# Mutations in a nanobody directed at a Clonostachys AIG2-like protein

A tryptophan set in an acidic tail marked one edge of the binding site, which also took in hydrophobic strands and a helix rich in carboxylates. The target was a gamma-glutamylcyclotransferase AIG2-like domain-containing protein from Clonostachys, possibly just one domain of it, and the binder was a 126-residue nanobody. All structures and outcomes described here were model predictions rather than experimental results.

Target sequence: MGGNSKSTKSRSDKRRSGRSESSKSKGSSSRAELHVNRLFIVVYRGDPTDHSYLRHTALFVSSDEGAQSSLLHAIGEPGNFEFEEVWGARDPAESQTFVGLVEVSVYEHQDVRVLQDCISGTRIRNDQDTWDCQTFVTDALKRLKRKGHLHEDDFLNGFEGMMDMLETDNNLIDDDWEE

Starting nanobody: QVQLVESGGGLVQAGGSLRLSCAVSGRTRSIQAMGWFRQAPGKEREFVAGIDLYSGTPYVADSAKGRFTISRDNAKNSVYLQMDSLKPEDTALYYCAAARVLYRNGLDNAKLYNYWGQGTQVTVSS

Residues were numbered sequentially along each chain, not by an antibody scheme. In the starting model, the binder's CDR3 paired backbone to backbone with target Val99 and Leu101, while arginines in CDR1 and CDR3 met the acidic helix. Each mutant was made from and compared with the reference, the best design up to that point.

## 1. Leucine in place of Arg29

With leucine in place of Arg29 in CDR1, the mutant ranked far worse. The arginine had formed a salt bridge with target Asp154, which leucine could not supply. That loss may have been responsible, but the mutant could not be placed reliably on the target, so its contacts were unknown.

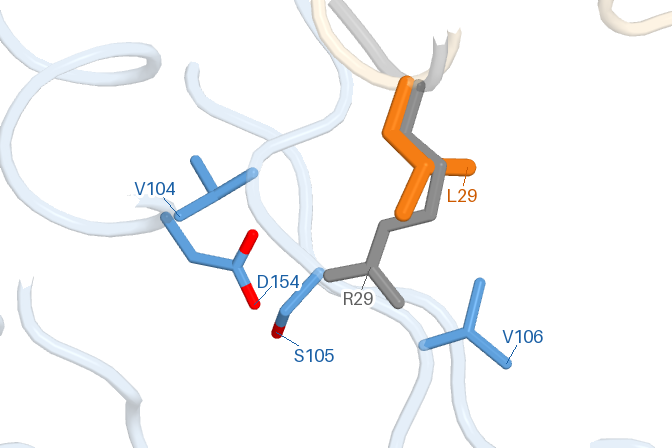
Leucine (orange) in place of Arg29 (gray), overlaid on the reference pose, with target Val104, Ser105, Val106 and Asp154 in blue. Only one of the repeated predictions is pictured each time, with dashes for its possible hydrogen bonds; the text goes by what most predictions agree on, which may be fewer bonds.

## 2. Arginine in place of Leu102

Arginine in place of Leu102 in CDR3 strengthened the modelled interaction. The new residue kept the packing and backbone hydrogen bond with target Leu101 and also lay against target Phe98, probably owing to its longer reach.

Elsewhere, binder Ser30 and Arg100 gained hydrogen bonds to target Asn157, and binder Asn105 bonded to the backbone of target Ile173. Binder Arg27 lost its salt bridge to target Asp153, and binder Gln32 loosened from target Val102 and Glu103. This mutant became the reference.

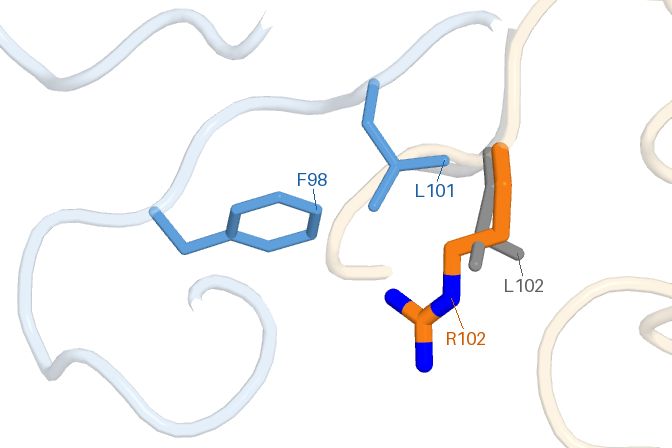
Arginine in place of Leu102, with target Phe98 and Leu101.

## 3. Isoleucine in place of Val101

The mutant with isoleucine in place of Val101 in CDR3 came out behind in the prediction. Like valine, isoleucine rested on target Gly161 and Met165, and it also reached target Val102. Binder Arg102 gained a salt bridge to target Asp91, but binder Tyr54 lost its hydrogen bond to that aspartate and its packing on target Leu101. The extra bulk may have disturbed a close fit.

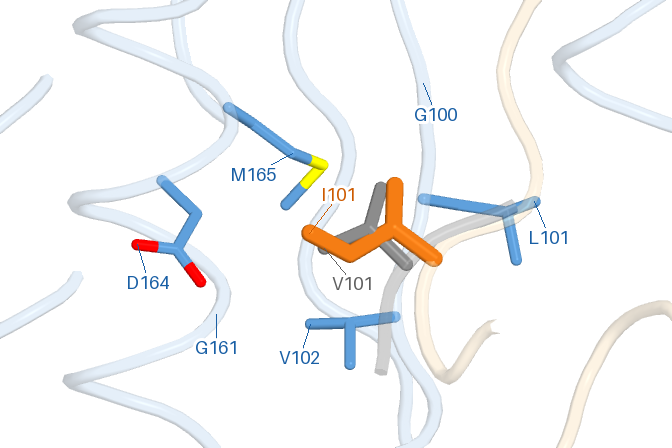
Isoleucine in place of Val101, with target Val102, Gly161 and Met165.

## 4. Glycine in place of Leu112

With glycine in place of Leu112 in CDR3, the modelled interface deteriorated. Leucine had packed against target Leu172, which glycine only grazed. Binder Tyr103 took up contact with that residue but lost its hydrogen bond to target Thr168 and its packing on Ile173. The leucine therefore seemed both to cover a hydrophobic spot and to help position its own loop.

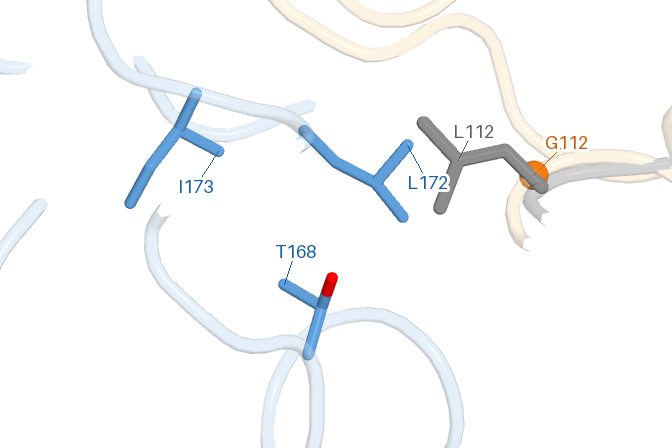
Glycine in place of Leu112, with target Thr168, Leu172 and Ile173.

## 5. Arginine in place of Tyr54

Arginine in place of Tyr54 in CDR2 gave a nanobody predicted to bind far more weakly. Tyrosine had lain against target Phe40, Asp91 and Leu101 and hydrogen-bonded to the aspartate. Arginine found no lasting partner, and the nanobody adopted a different pose. This largely hydrophobic patch appeared to suit a ring with a polar tip better than a flexible cation.

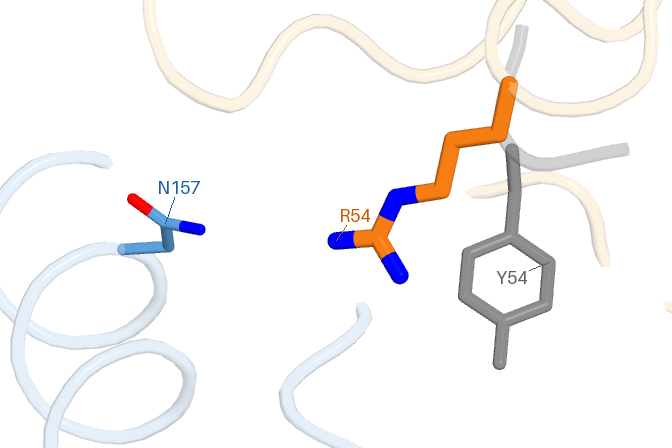
Arginine in place of Tyr54, with the reference binder overlaid on the new pose and target Asn157 drawn.

## 6. Histidine in place of Arg100

Histidine in place of Arg100 in CDR3 made the modelled interaction much weaker. Arginine had engaged the target helix through salt bridges to Glu160 and Asp164, a hydrogen bond to Asn157 and packing on Glu160 and Gly161. In the mutant's altered pose, histidine instead met target Ala93 and Phe98 and paired its backbone with target Leu101. Being shorter and mostly neutral, it probably could not hold the acidic helix.

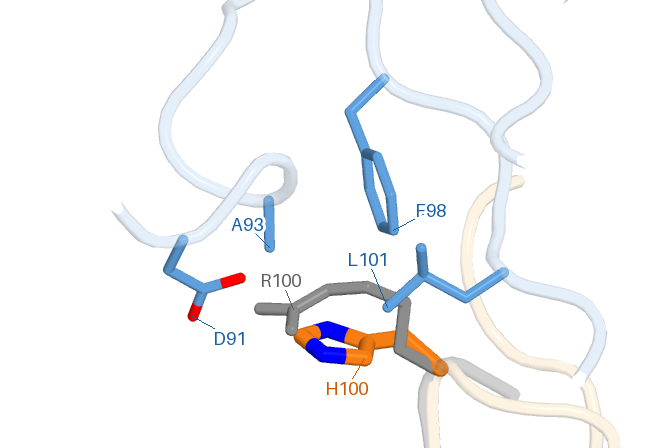
Histidine in place of Arg100, with the reference binder overlaid on the new pose and target Asp91, Ala93, Phe98 and Leu101 drawn.

## 7. Glycine in place of Arg100

The mutant carrying glycine in place of Arg100 came out far behind in the prediction. The arginine's helix contacts gave way to a faint touch on target Val102, and binder Tyr54 lost its hydrogen bond to target Asp91 and its packing on Leu101. Together with the histidine mutant, this suggested a need for a long, positively charged side chain.

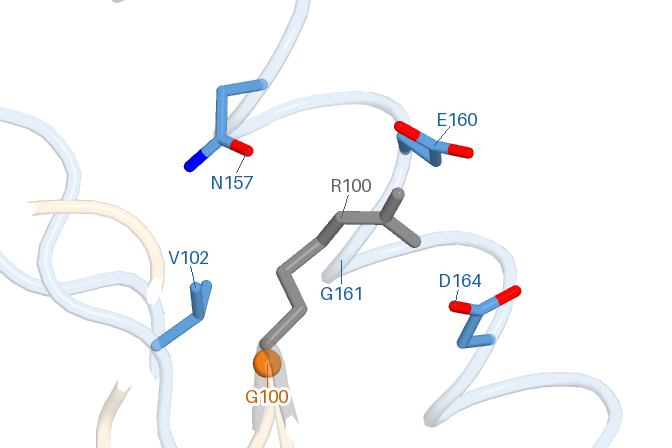
Glycine in place of Arg100, with target Val102, Asn157, Glu160, Gly161 and Asp164.

## 8. Proline in place of Tyr103

With proline in place of Tyr103 in CDR3, the design ranked much worse. Tyrosine had nestled among target Val99, Met165, Thr168 and Ile173 and hydrogen-bonded to the threonine. No trustworthy pose emerged for the mutant. Losing the aromatic side chain was a likely cause, and proline may also have strained the loop.

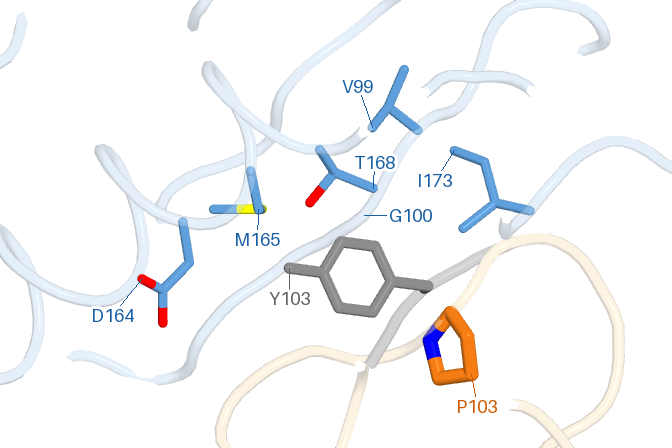
Proline in place of Tyr103, overlaid on the reference pose, with target Val99, Met165, Thr168 and Ile173.

## 9. Glycine in place of Val101

Glycine in place of Val101 weakened the modelled interaction. Packing on target Gly161 and Met165 disappeared, leaving glancing contact with target Leu101 and Val102, and binder Arg100 no longer packed against target Glu160. Since isoleucine had also fallen behind, valine seemed about the size this space could accommodate.

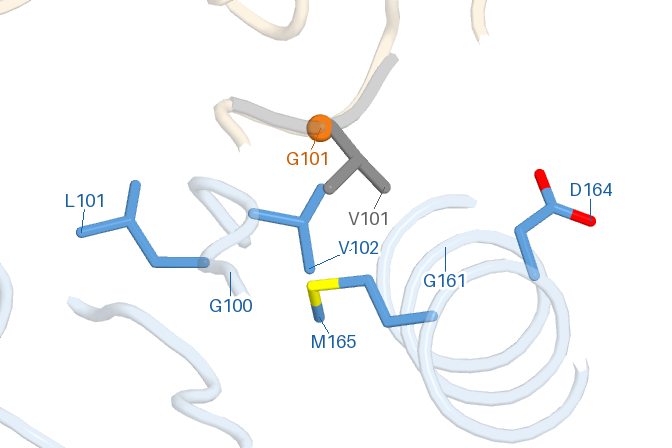
Glycine in place of Val101, with target Leu101, Val102, Gly161 and Met165.

## 10. Tryptophan in place of Gly106

The mutant with tryptophan in place of Gly106 in CDR3 was predicted to bind more weakly. Glycine had brushed target Leu172, whereas the large indole made no consistent target contact. Binder Tyr54 also lost its hold on target Asp91 and Leu101. A change in loop shape was possible, but the local contacts did not explain this effect on CDR2.

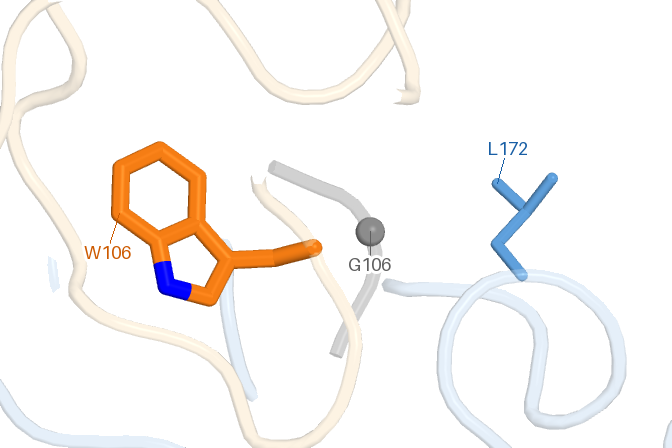
Tryptophan in place of Gly106, with target Leu172.

## 11. Tyrosine in place of Ser30

Tyrosine in place of Ser30 in CDR1 ranked worse. Serine had hydrogen-bonded to target Asn157. Tyrosine packed against target Asp154 and Asn157 and bonded to the Asp154 side chain and the backbone of Asp153 and Asp154. However, binder Arg27 lost its salt bridge to target Asp154, which may have outweighed those additions.

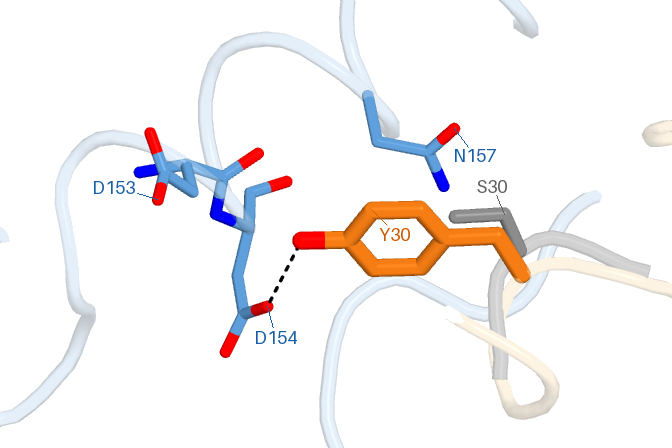
Tyrosine in place of Ser30, with target Asp153, Asp154 and Asn157.

## 12. Leucine in place of Gln32

With leucine in place of Gln32 in CDR1, the modelled interface improved. Glutamine had only skimmed target Phe40, Leu101, Val102 and Glu103, whereas leucine settled against Leu101, Val102 and Glu103. A nonpolar side chain apparently suited this strand well enough to offset losing the bond from binder Ser30 to target Asn157 and the packing of binder Arg102 on target Leu101. The mutant, which retained Arg102, became the reference.

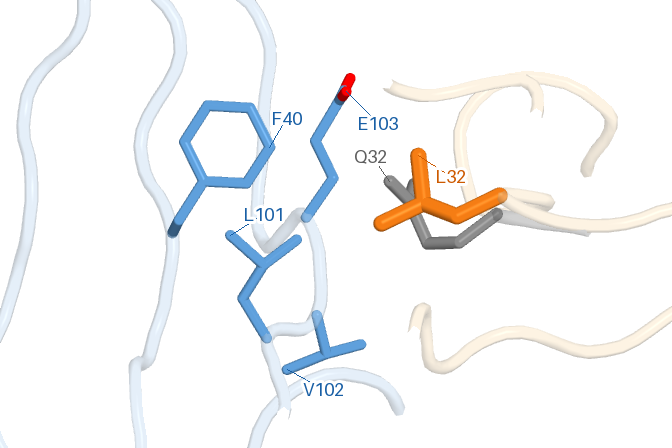
Leucine in place of Gln32, with target Phe40, Leu101, Val102 and Glu103.

## 13. Aspartate in place of Lys111

Aspartate in place of Lys111 in CDR3 left the ranking essentially unchanged. Lysine had scarcely reached target Leu172, and aspartate made no persistent contact. Tolerance of a charge reversal suggested a peripheral position. The mutation was not kept.

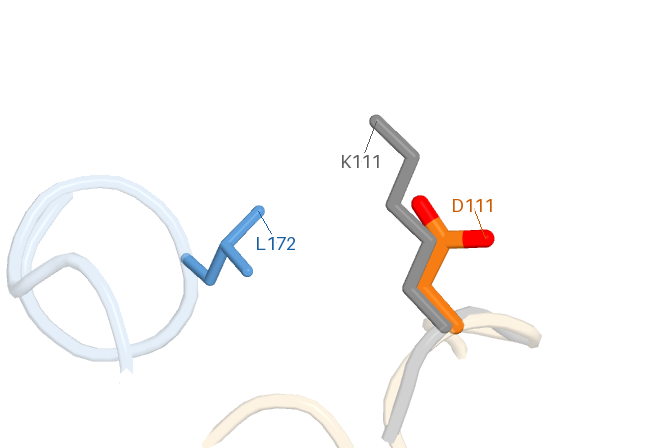
Aspartate in place of Lys111, with target Leu172.

## 14. Aspartate in place of Tyr103

With aspartate in place of Tyr103, the modelled interaction became far weaker. Tyrosine had contacted target Met165, Thr168 and Ile173, but the mutant yielded no dependable pose. As with proline, loss of the aromatic side chain was a plausible cause, here perhaps compounded by placing a carboxylate at a hydrophobic patch near target Asp164.

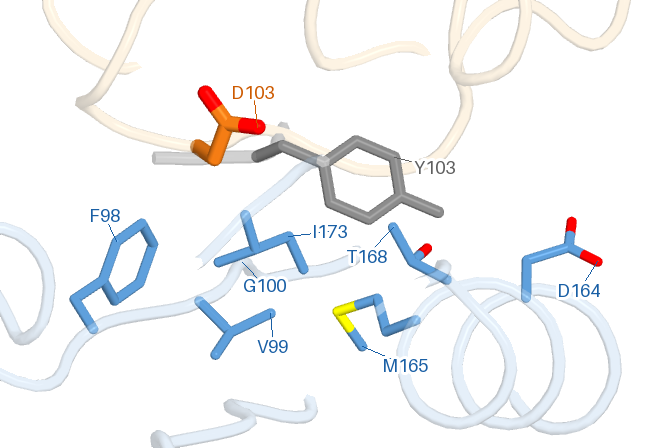
Aspartate in place of Tyr103, overlaid on the reference pose, with target Asp164, Met165, Thr168 and Ile173.

## 15. Methionine in place of Arg102

Methionine in place of Arg102 came out about level in the prediction. It preserved the contact with target Phe98 and the backbone bond to target Leu101, and added packing on that leucine. The earlier gain from arginine thus probably owed more to a long, flexible chain than to charge. The reference stayed unchanged.

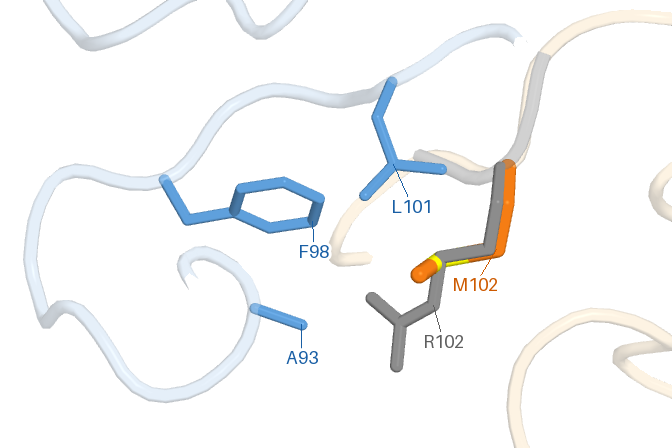
Methionine in place of Arg102, with target Ala93, Phe98 and Leu101.

## The final design and what the predictions favored

The best design carried leucine in place of Gln32 and arginine in place of Leu102. It ranked far better than the starting nanobody, and its interface was predicted with confidence.

Final nanobody: QVQLVESGGGLVQAGGSLRLSCAVSGRTRSILAMGWFRQAPGKEREFVAGIDLYSGTPYVADSAKGRFTISRDNAKNSVYLQMDSLKPEDTALYYCAAARVRYRNGLDNAKLYNYWGQGTQVTVSS

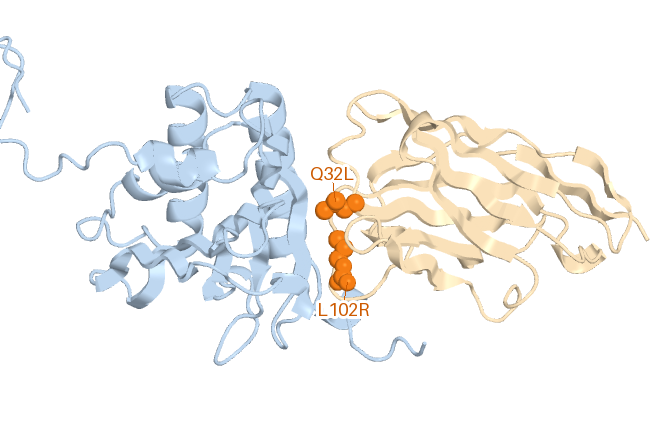
The whole final complex, with the target pale blue, the binder pale orange, and binder Leu32 and Arg102 as orange spheres.

The predictions favored positive charge facing the target's acidic helix, with binder Arg100 at Glu160 and Asp164 and binder Arg27 at Asp154. Binder Arg29 also mattered in the starting design. They favored tyrosine at binder positions 54 and 103, where each ring covered hydrophobic surface and offered a hydrogen bond, to target Asp91 and Thr168 respectively.

Around these anchors, the preferred binder residues were leucine at 32 against the target strand, a compact valine at 101 over target Gly161 and Met165, a long side chain at 102 reaching target Phe98, and leucine at 112 on target Leu172. Binder Arg102 and Arg104 paired their backbones with the target strand. Binder Arg104 and Asn105 also engaged target Asp175, although neither was mutated.

The predictions most strongly disfavored replacing binder Arg29, Tyr54, Arg100 or Tyr103. They also went against glycine at binder positions 101 and 112 and added bulk at 30, 101 and 106, where any new contacts came at the expense of existing ones.